Reshaping a nanobody against an ArsR family regulator

The target is a bacterial ArsR family transcriptional regulator: MEHKNATHALAALGHATRLSIFRLLVQAGSGGKLAGDIAQSLSLPGATLSFHLKELLAAGLITAEQRGRTICYRAEFEAMSSLVAYLTENCCADEQACERPAGC

The starting binder is a nanobody of 125 residues: EVQLLESGGGLVQPGGSLRLSCAASGFDIDYGAMSWVRQAPGKGPEWVSGINSVIDKTYYARSVKGRFTISRDNSKNTLYLQMNSLRAEDTAVYYCARGAFPEGYYDDDDLFDYRGQGTLVTVSS

Co-folded model of the target and the binder:
Amino acid sequence: MEHKNATHALAALGHATRLSIFRLLVQAGSGGKLAGDIAQSLSLPGATLSFHLKELLAAGLITAEQRGRTICYRAEFEAMSSLVAYLTENCCADEQACERPAGC
Amino acid sequence: EVQLLESGGGLVQPGGSLRLSCAASGFDIDYGAMSWVRQAPGKGPEWVSGINSVIDKTYYARSVKGRFTISRDNSKNTLYLQMNSLRAEDTAVYYCARGAFPEGYYDDDDLFDYRGQGTLVTVSS
């Protein structure tokens, strides 16, 4: 994952409603959730939910699959895992092997 | 103002090749997910291919896998679809769209964040 991709993913998640949607889909896992179930769980109007789902889709953080007359949304697990890995890579690389600074 | 402009369609014989282009403005195609979708006469939209730039993954519908290649040129903010070994059933209007969608038909245009006017591909003898 490149720095610019991480920046844009964080910007997409940097909204309370979108973060709540994303966490709900992460918890649902590979089964995903229907738009109606998401709306009910988060007490969102349908138009508000649709706007935020489109933003998450465009950011590459979730996927959608039409199954008949319903749409199932899922978190893109690889995108989530890549973002977390990017944020934590090279942790403590500037520390000396035997000692950690107290602070500042 | 997000805008998408498809081009590169035309008339081609079966087995031929075309490269479609989608010039984007108002956003960077490198920052998320993009797809190609097609609509044949009398049919609903069919997802063809997608690219997720966050994870560097490309996706293809089974009907086109091995024949079509999605790519991008970030310096031109342009998405491409290289179509090889074209068949009559590939005849459709081709659109690019924001978002990545797994394989399937999409009856509802509201799933796409944005979509251009399309470019016609006709595969005929």
């Amino acid at each position: 994952m490149e720095h610019k991709n991480a920046t844009h993913a964080l910007a997409a998640l940097g909204h309370a409603t979108r973060l709540s949607i994303f966490r709900l889909l992460v918890q649902a896992g590979s089964g995903g959730k229907l738009a109606g179930d998401i709306a009910q769980s988060l007490s969102l109007p349908g138009a508000t939910l649709s706007f935020h789902l489109k933003e998450l889709l465009a950011a590459g953080l979730i996927t959608a699959e039409q199954r008949g007359r319903t749409i199932c949304y899922r978190a893109e697990f690889e995108a989530m895992s890549s973002l977390v890995a990017y944020l934590t890579e090279n942790c403590c690389a500037d520390e000396q092997a035997c000692e950690r600074p107290a602070g500042c | 103002e997000v805008q998408l402009l498809e081009s590169g369609g035309g008339l081609v014989q079966p087995g031929g090749s075309l490269r479609l282009s989608c010039a984007a403005s108002g956003f960077d195609i490198d920052y998320g997910a993009m797809s190609w979708v097609r609509q044949a006469p009398g049919k609903g939209p069919e997802w063809v291919s997608g690219i997720n730039s966050v994870i560097d993954k490309t996706y293809y519908a089974r009907s086109v896998k091995g024949r079509f290649t999605i790519s991008r040129d970030n310096s031109k903010n342009t998405l491409y679809l290289q179509m090889n070994s074209l068949r009559a059933e590939d005849t459709a209007v081709y659109y690019c769209a924001r978002g990545a969608f797994p394989e399937g038909y999409y009856d509802d245009d509201d799933l796409f964040d944005y979509r251009g006017q399309g470019t016609l591909v006709t595969v005929s003898s």

The nanobody's CDR1 loop meets the target's helical Lys4, Asn5, His8 and Ala58. CDR2 lies against target Glu76, Glu78 and Ala79, while CDR3 reaches from target Lys54 and Leu57 to the strands carrying Ala64, Gln66 and Ile71. Numbering is sequential along each chain rather than following an antibody scheme.

All structures and binding changes here are computed predictions, not measurements. Each mutant is built on the best binder so far, the incumbent, and compared with it.

1. Binder Ala33 makes a backbone-to-backbone hydrogen bond with target Ala58, and Phe101 rests on target Leu57 and Ala64. Would A33H/F101L be expected to raise or lower binding? Lower it sharply, most likely. The mutant cannot be placed reliably on the target, and this pair alone cannot show which substitution is responsible.

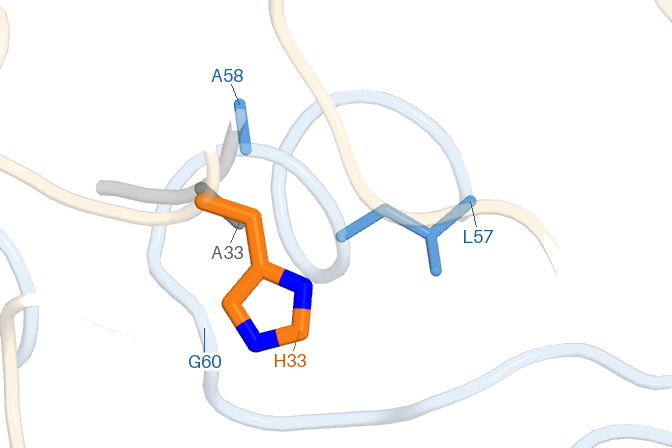
A33H beside target Leu57, Ala58 and Gly60, with the old side chain gray, the new one orange and target residues blue. These views use one predicted model apiece and draw its polar contacts as dashes; the discussion ignores those that don't recur across predictions.

2. Binder Gly32 grazes target Ala58, Ala59 and Gly60. How should G32Y rank against the incumbent? Below it in predicted binding. Tyr32 leans on target His8, but the binder shifts and CDR3 loses contacts with target Ala58 and Ala64. The ring probably needs more room than the original arrangement offers.

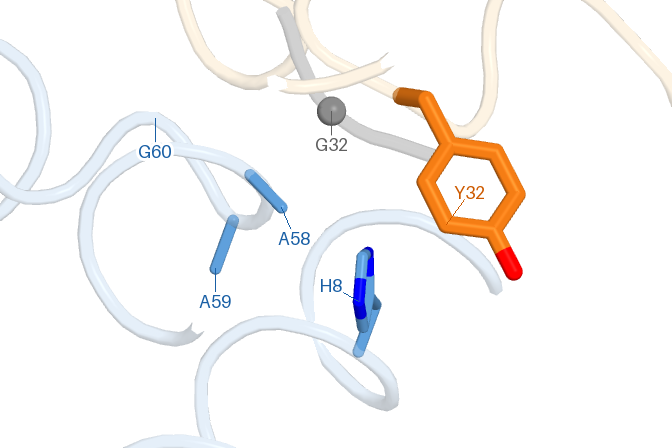
G32Y with target His8, Ala58, Ala59 and Gly60.

3. Binder Arg98 sits against target Ala58, and Gly99 brushes target Leu57 and Ala58. Would R98Y/G99F help or hurt? Hurt, the prediction says. Phe99 meets target Lys54, Glu55 and Ala58, while Tyr98 makes little contact. The binder moves, perhaps to fit the added bulk, and its Lys57 loses a salt bridge to target Glu78.

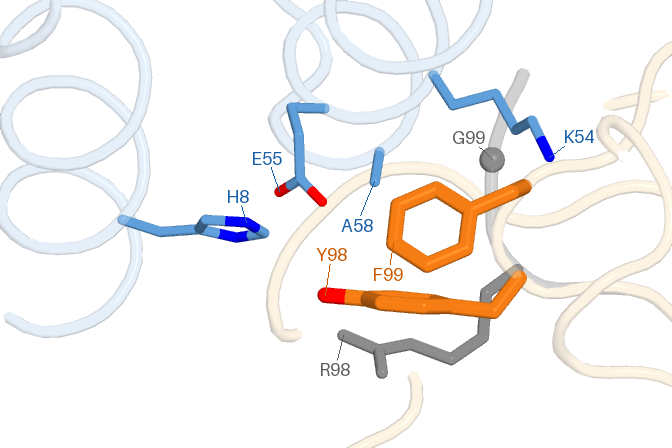
R98Y/G99F with target His8, Lys54, Glu55 and Ala58, the old binder overlaid on the new pose.

4. A33I puts a branched side chain where the binder's backbone bonds to target Ala58. True or false: this mutant binds less well than the incumbent. True, and by a wide predicted margin. No dependable pose emerges, suggesting that such close backbones leave little space beyond alanine's methyl group.

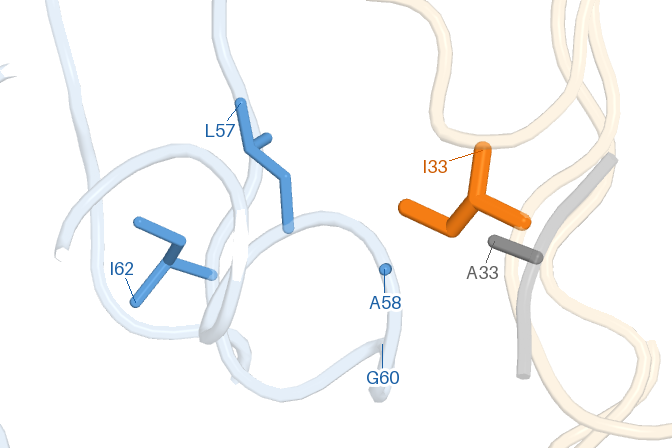
A33I with target Leu57, Ala58, Gly60 and Ile62.

5. Would G32D, replacing the glycine that skims target Ala58 through Gly60, disrupt binding? Yes, predicted binding drops, and the binder's placement becomes uncertain. With both tyrosine and aspartate faring worse, the likely issue is having a sizeable side chain here.

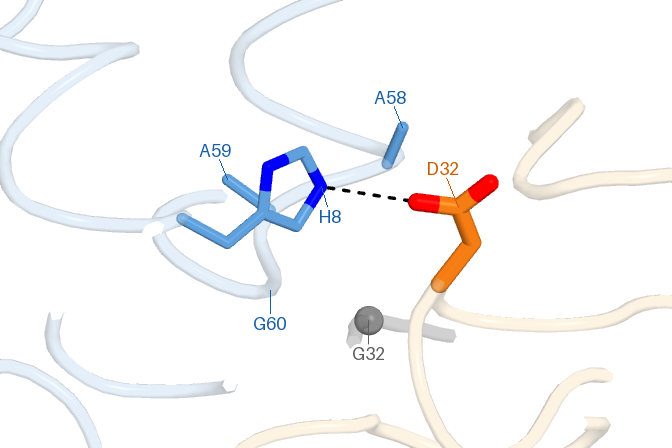
G32D with target His8, Ala58, Ala59 and Gly60.

6. Binder Tyr31 lies against target Lys4 and His8. Is Y31T bad news for binding? No, it is predicted to be good news, and this mutant becomes the incumbent. Thr31 keeps those contacts and adds a hydrogen bond from its backbone to target His8, while binder Asp28 gains a salt bridge with target Lys4. The smaller residue may let CDR1 settle better against the helix.

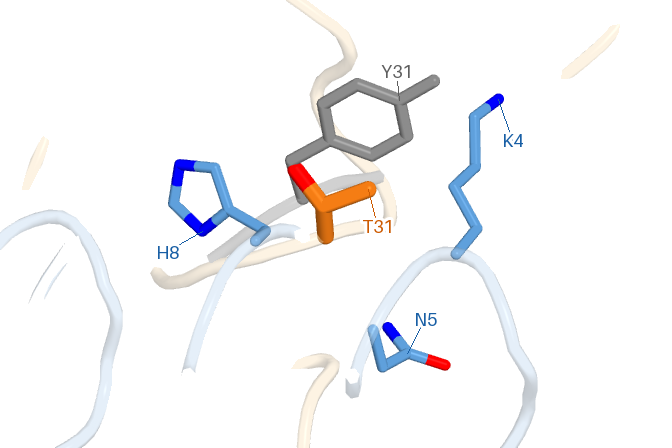
Y31T with target Lys4, Asn5 and His8.

7. Binder Leu111 nestles against target Ile71. Should L111D raise or lower binding? It is expected to lower it greatly. No convincing complex forms, plausibly because a carboxylate is costly to pull out of water and hold against a hydrophobic patch.

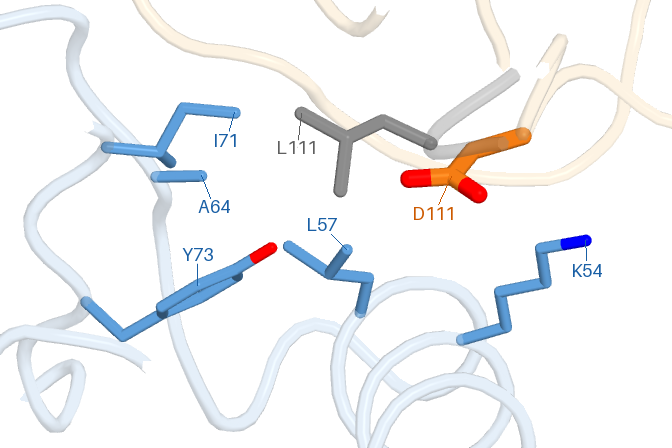
L111D with target Lys54, Leu57, Ala64, Ile71 and Tyr73.

8. Binder Thr31 contacts target Lys4 and His8, and Phe101 covers target Leu57 and Ala64. Where does T31I/F101R rank? Below the incumbent, as modelled. Ile31 keeps the packing but loses the backbone bond to target His8, Arg101 hardly reaches target Ala64, and binder Asp113 ends up near the like-charged target Glu55. Either substitution could be at fault.

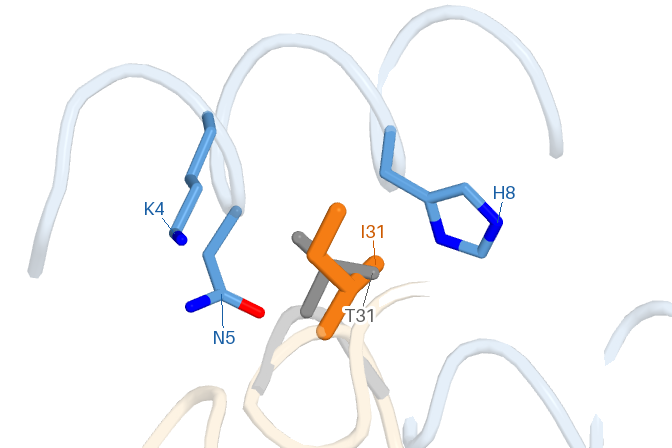
T31I with target Lys4, Asn5 and His8.

9. Binder Ala33 bonds to target Ala58, and Tyr106 lies over target Glu65 and Gln66. Would A33I/Y106D help or hurt? It is predicted to hurt badly, leaving no reliable pose. A33I has already done that alone, so the effect of Y106D cannot be read.

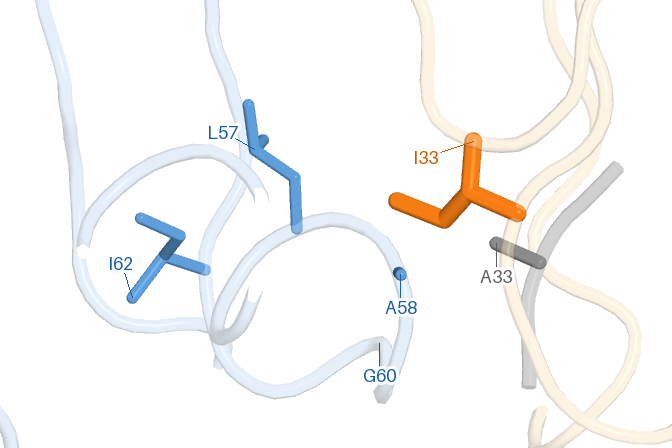
A33I with target Leu57, Ala58, Gly60 and Ile62.

10. F101L removes the ring that contacts target Leu57 and Ala64. True or false: binding weakens. False; computed binding is about the same, and the incumbent stays. Leu101 only brushes target Leu57, but binder Ala100 gains a backbone bond to that residue, which may compensate. This points toward A33H as the trouble in the first mutant.

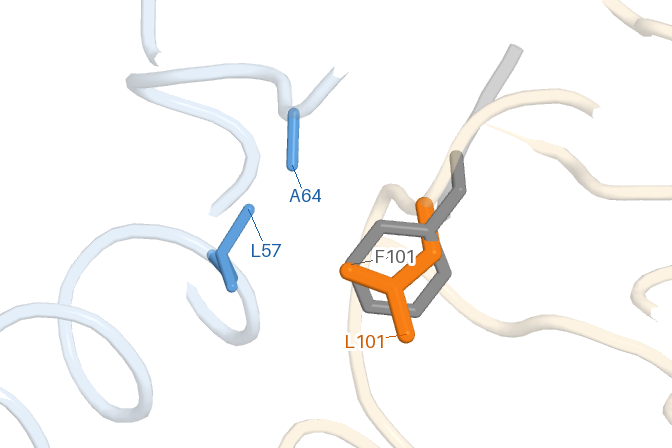
F101L with target Leu57 and Ala64.

11. Would F101R, replacing that same ring on target Leu57 and Ala64, disrupt binding? Yes, modelled binding weakens. Arg101 packs against target Ala64 but not Leu57, and binder Asp113 picks up target Lys54. Since leucine is tolerated, this spot seems to prefer a nonpolar side chain without requiring a ring.

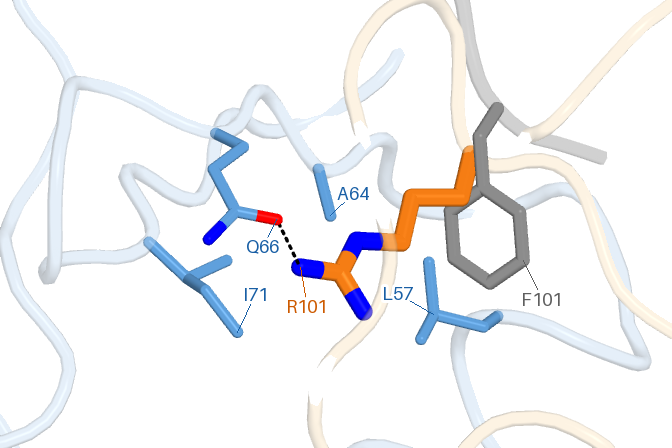
F101R with target Leu57, Ala64, Gln66 and Ile71.

12. Binder Pro102 scarcely meets target Ala64, and Glu103 has no lasting contact. Is P102M/E103R bad news? No, predicted binding improves, and both substitutions are carried forward. Met102 rests on target Thr63 and pairs backbones with target Ala64, while Arg103 forms a salt bridge with target Glu65. Binder Ala100 also gains backbone bonds to target Leu57 and Ala64. Replacing proline frees a backbone NH, and the charge reversal suits an acidic neighbour, so both may contribute.

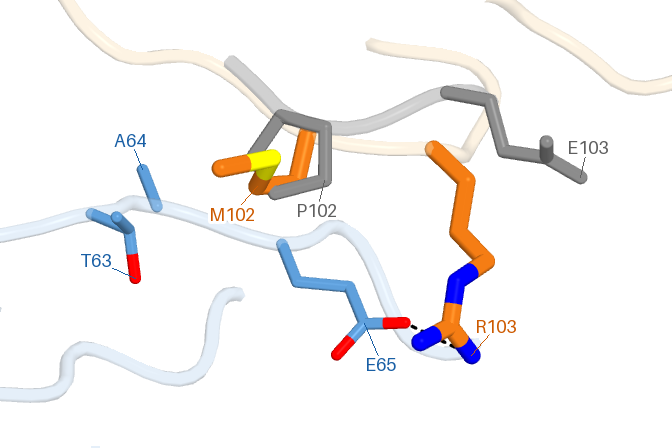
P102M/E103R with target Thr63, Ala64 and Glu65.

13. Binder Thr31 touches target Lys4, Asn5 and His8, and Arg103 pairs with target Glu65. Would T31Y/R103I raise or lower binding? Lower it steeply, by prediction. Tyr31 keeps threonine's contacts, but Ile103 cannot make the salt bridge, and binder Ala100 lets go of target Thr63 and Ala64. The visible losses lie in CDR3, though undoing Y31T may also cost something.

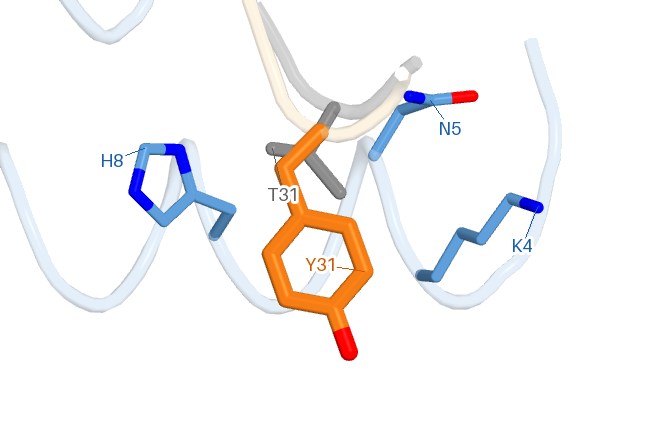
T31Y with target Lys4, Asn5 and His8.

14. A33I/R103G changes the binder residues bonded to target Ala58 and Glu65, respectively. How should it rank? Far below the incumbent in computed binding, with no trustworthy pose. Ile33 could explain that by itself, which obscures any cost of removing the arginine.

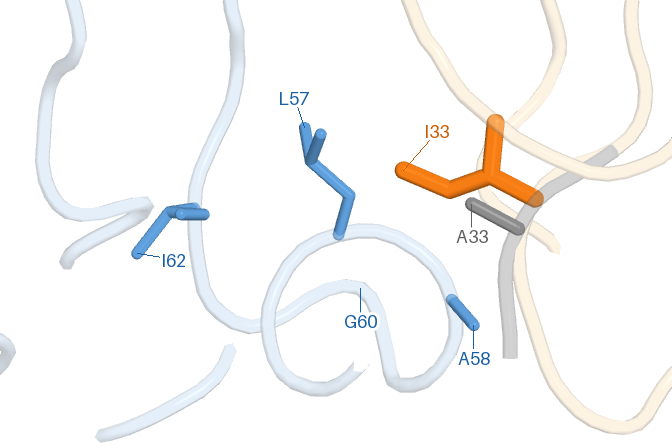
A33I with target Leu57, Ala58, Gly60 and Ile62.

15. Binder Lys57 forms a salt bridge with target Glu78, while Tyr106 bonds to the backbone of target Ala64 and covers target Glu65 and Gln66. Would K57H/Y106N help or hurt? Hurt, according to the prediction. Both shorter replacements make only glancing contact, and binder Leu111 leaves target Ile71. Lost reach at either position is a plausible cause.

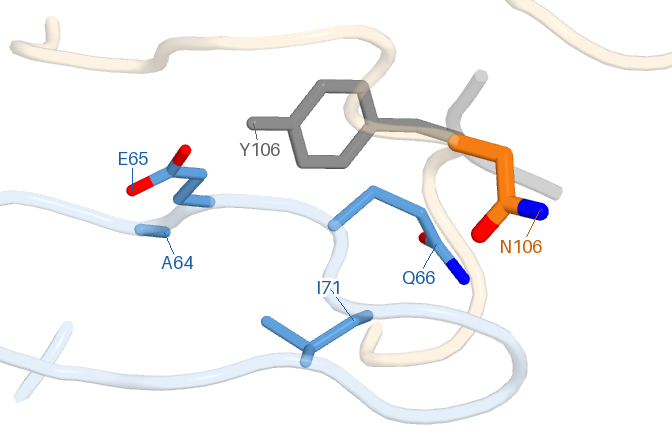
Y106N with target Ala64, Glu65, Gln66 and Ile71.

16. Binder Met102 engages target Thr63 and Ala64, Asp110 grazes target Lys54, and Leu111 contacts target Ile71. True or false: M102R/D110E/L111V binds less well. False; it is predicted to bind better and becomes the incumbent. Arg102 keeps methionine's contacts, reaches target Glu65 and forms a salt bridge with target Glu76. Glu110 bonds through its backbone to target Lys54, Val111 makes only light contact, and binder Asp107 gains hydrogen bonds to target Gln66. The new charge pair is an appealing explanation, but no mutant isolates it.

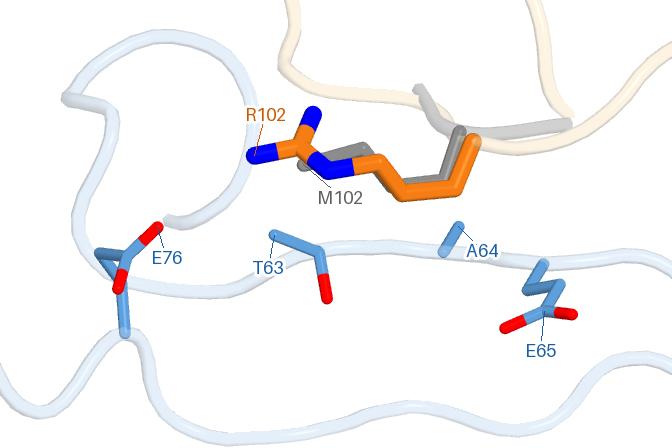
M102R with target Thr63, Ala64, Glu65 and Glu76.

17. Binder Asp107 holds target Gln66 through both backbone and side chain. Would D107G disrupt binding? Yes, the expected binding is weaker. Gly107 has no stable contact, and binder Tyr106 slips off target Glu65. Lost hydrogen bonds and a floppier loop probably both matter.

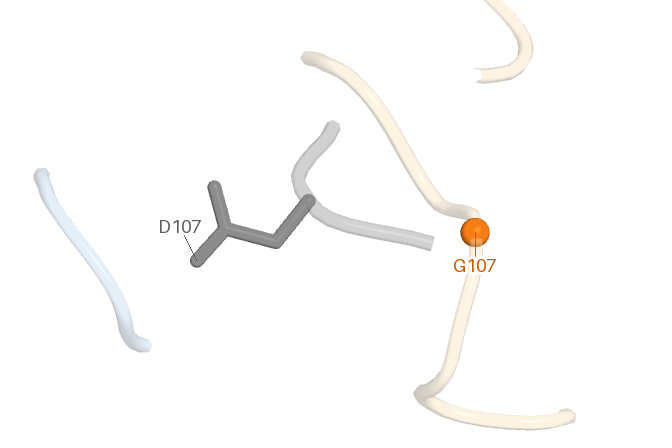
D107G with the old binder overlaid on the new pose and no target residue near enough to draw.

18. Binder Arg102 engages target Thr63 through Glu65 and Glu76, while Tyr106 contacts target Ala64 through Gln66 and Ile71. Is R102P/Y106D bad news? Yes, very bad news for predicted binding. The binder shifts, leaving Pro102 on target Gln66 and Asp106 just within reach of target Ala47 and Ser50. Proline lacks a backbone NH and aspartate lacks tyrosine's broad surface, so either could loosen the grip on the strand.

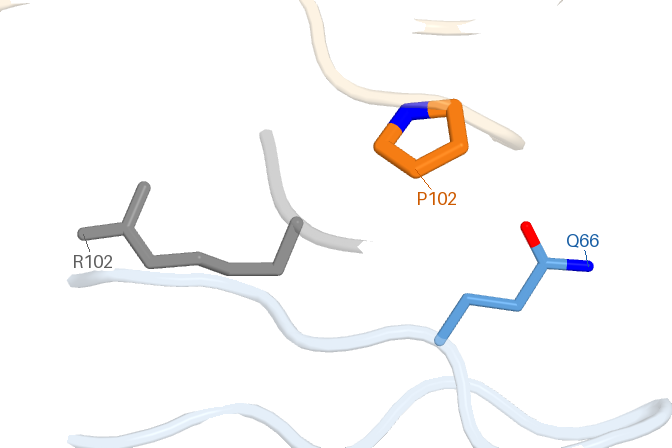
R102P with target Gln66, the old binder overlaid on the new pose.

19. Binder Thr31 sits on target Lys4 and His8, and Arg102 bonds to target Ala64 and Glu76. Would T31Y/R102P raise or lower binding? It is expected to lower it drastically. Tyr31 keeps the packing, but Pro102 retains only target Thr63, and binder Ala100 loses its contacts with target Leu57 and Thr63. Proline again seems to interrupt backbone pairing and removes a salt bridge, though its share cannot be separated from tyrosine's.

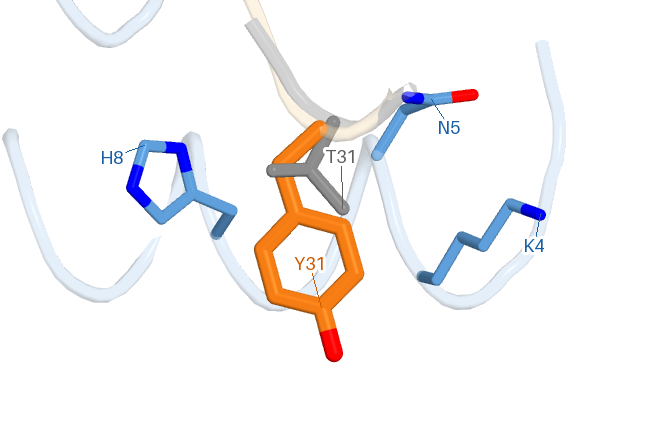
T31Y with target Lys4, Asn5 and His8.

The best design is mutant 16, which carries Y31T/P102R/E103R/D110E/L111V and is predicted to bind far better than the start: EVQLLESGGGLVQPGGSLRLSCAASGFDIDTGAMSWVRQAPGKGPEWVSGINSVIDKTYYARSVKGRFTISRDNSKNTLYLQMNSLRAEDTAVYYCARGAFRRGYYDDDEVFDYRGQGTLVTVSS

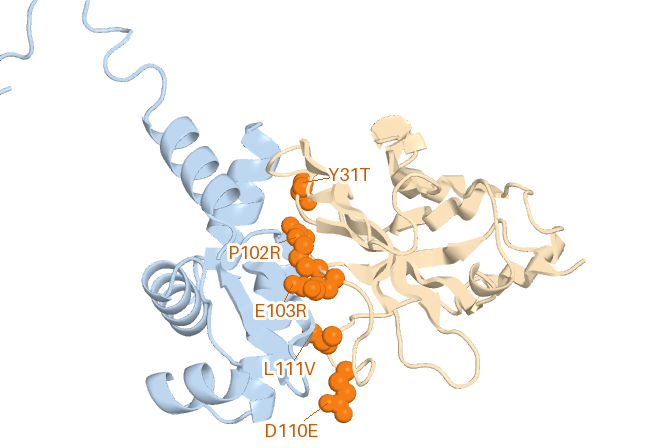
The final complex, with the target pale blue, the binder pale orange and side chains that differ from the start as orange spheres.

Against this target, the predictions favor a CDR3 that pairs backbones with target Leu57 and Ala64, using binder Ala100 and a non-proline residue at 102. They also favor positive charges facing the acidic surface: binder Arg102 to target Glu76, Arg103 to target Glu65, and Lys57 to target Glu78. Binder Tyr106 supplies broad packing along the strand. These preferences rest largely on modelled contacts and combined substitutions. Single substitutions support keeping binder Asp107 to hydrogen-bond with target Gln66, and a nonpolar phenylalanine or leucine at binder position 101.

In CDR1, the predictions favor small residues, namely Thr31, Gly32 and Ala33, with Asp28 and Asp30 meeting target Lys4. The things to avoid in the binder are added bulk at 32 or 33, arginine at 101, proline at 102, glycine at 107 and aspartate at 111, where leucine and valine both appear acceptable.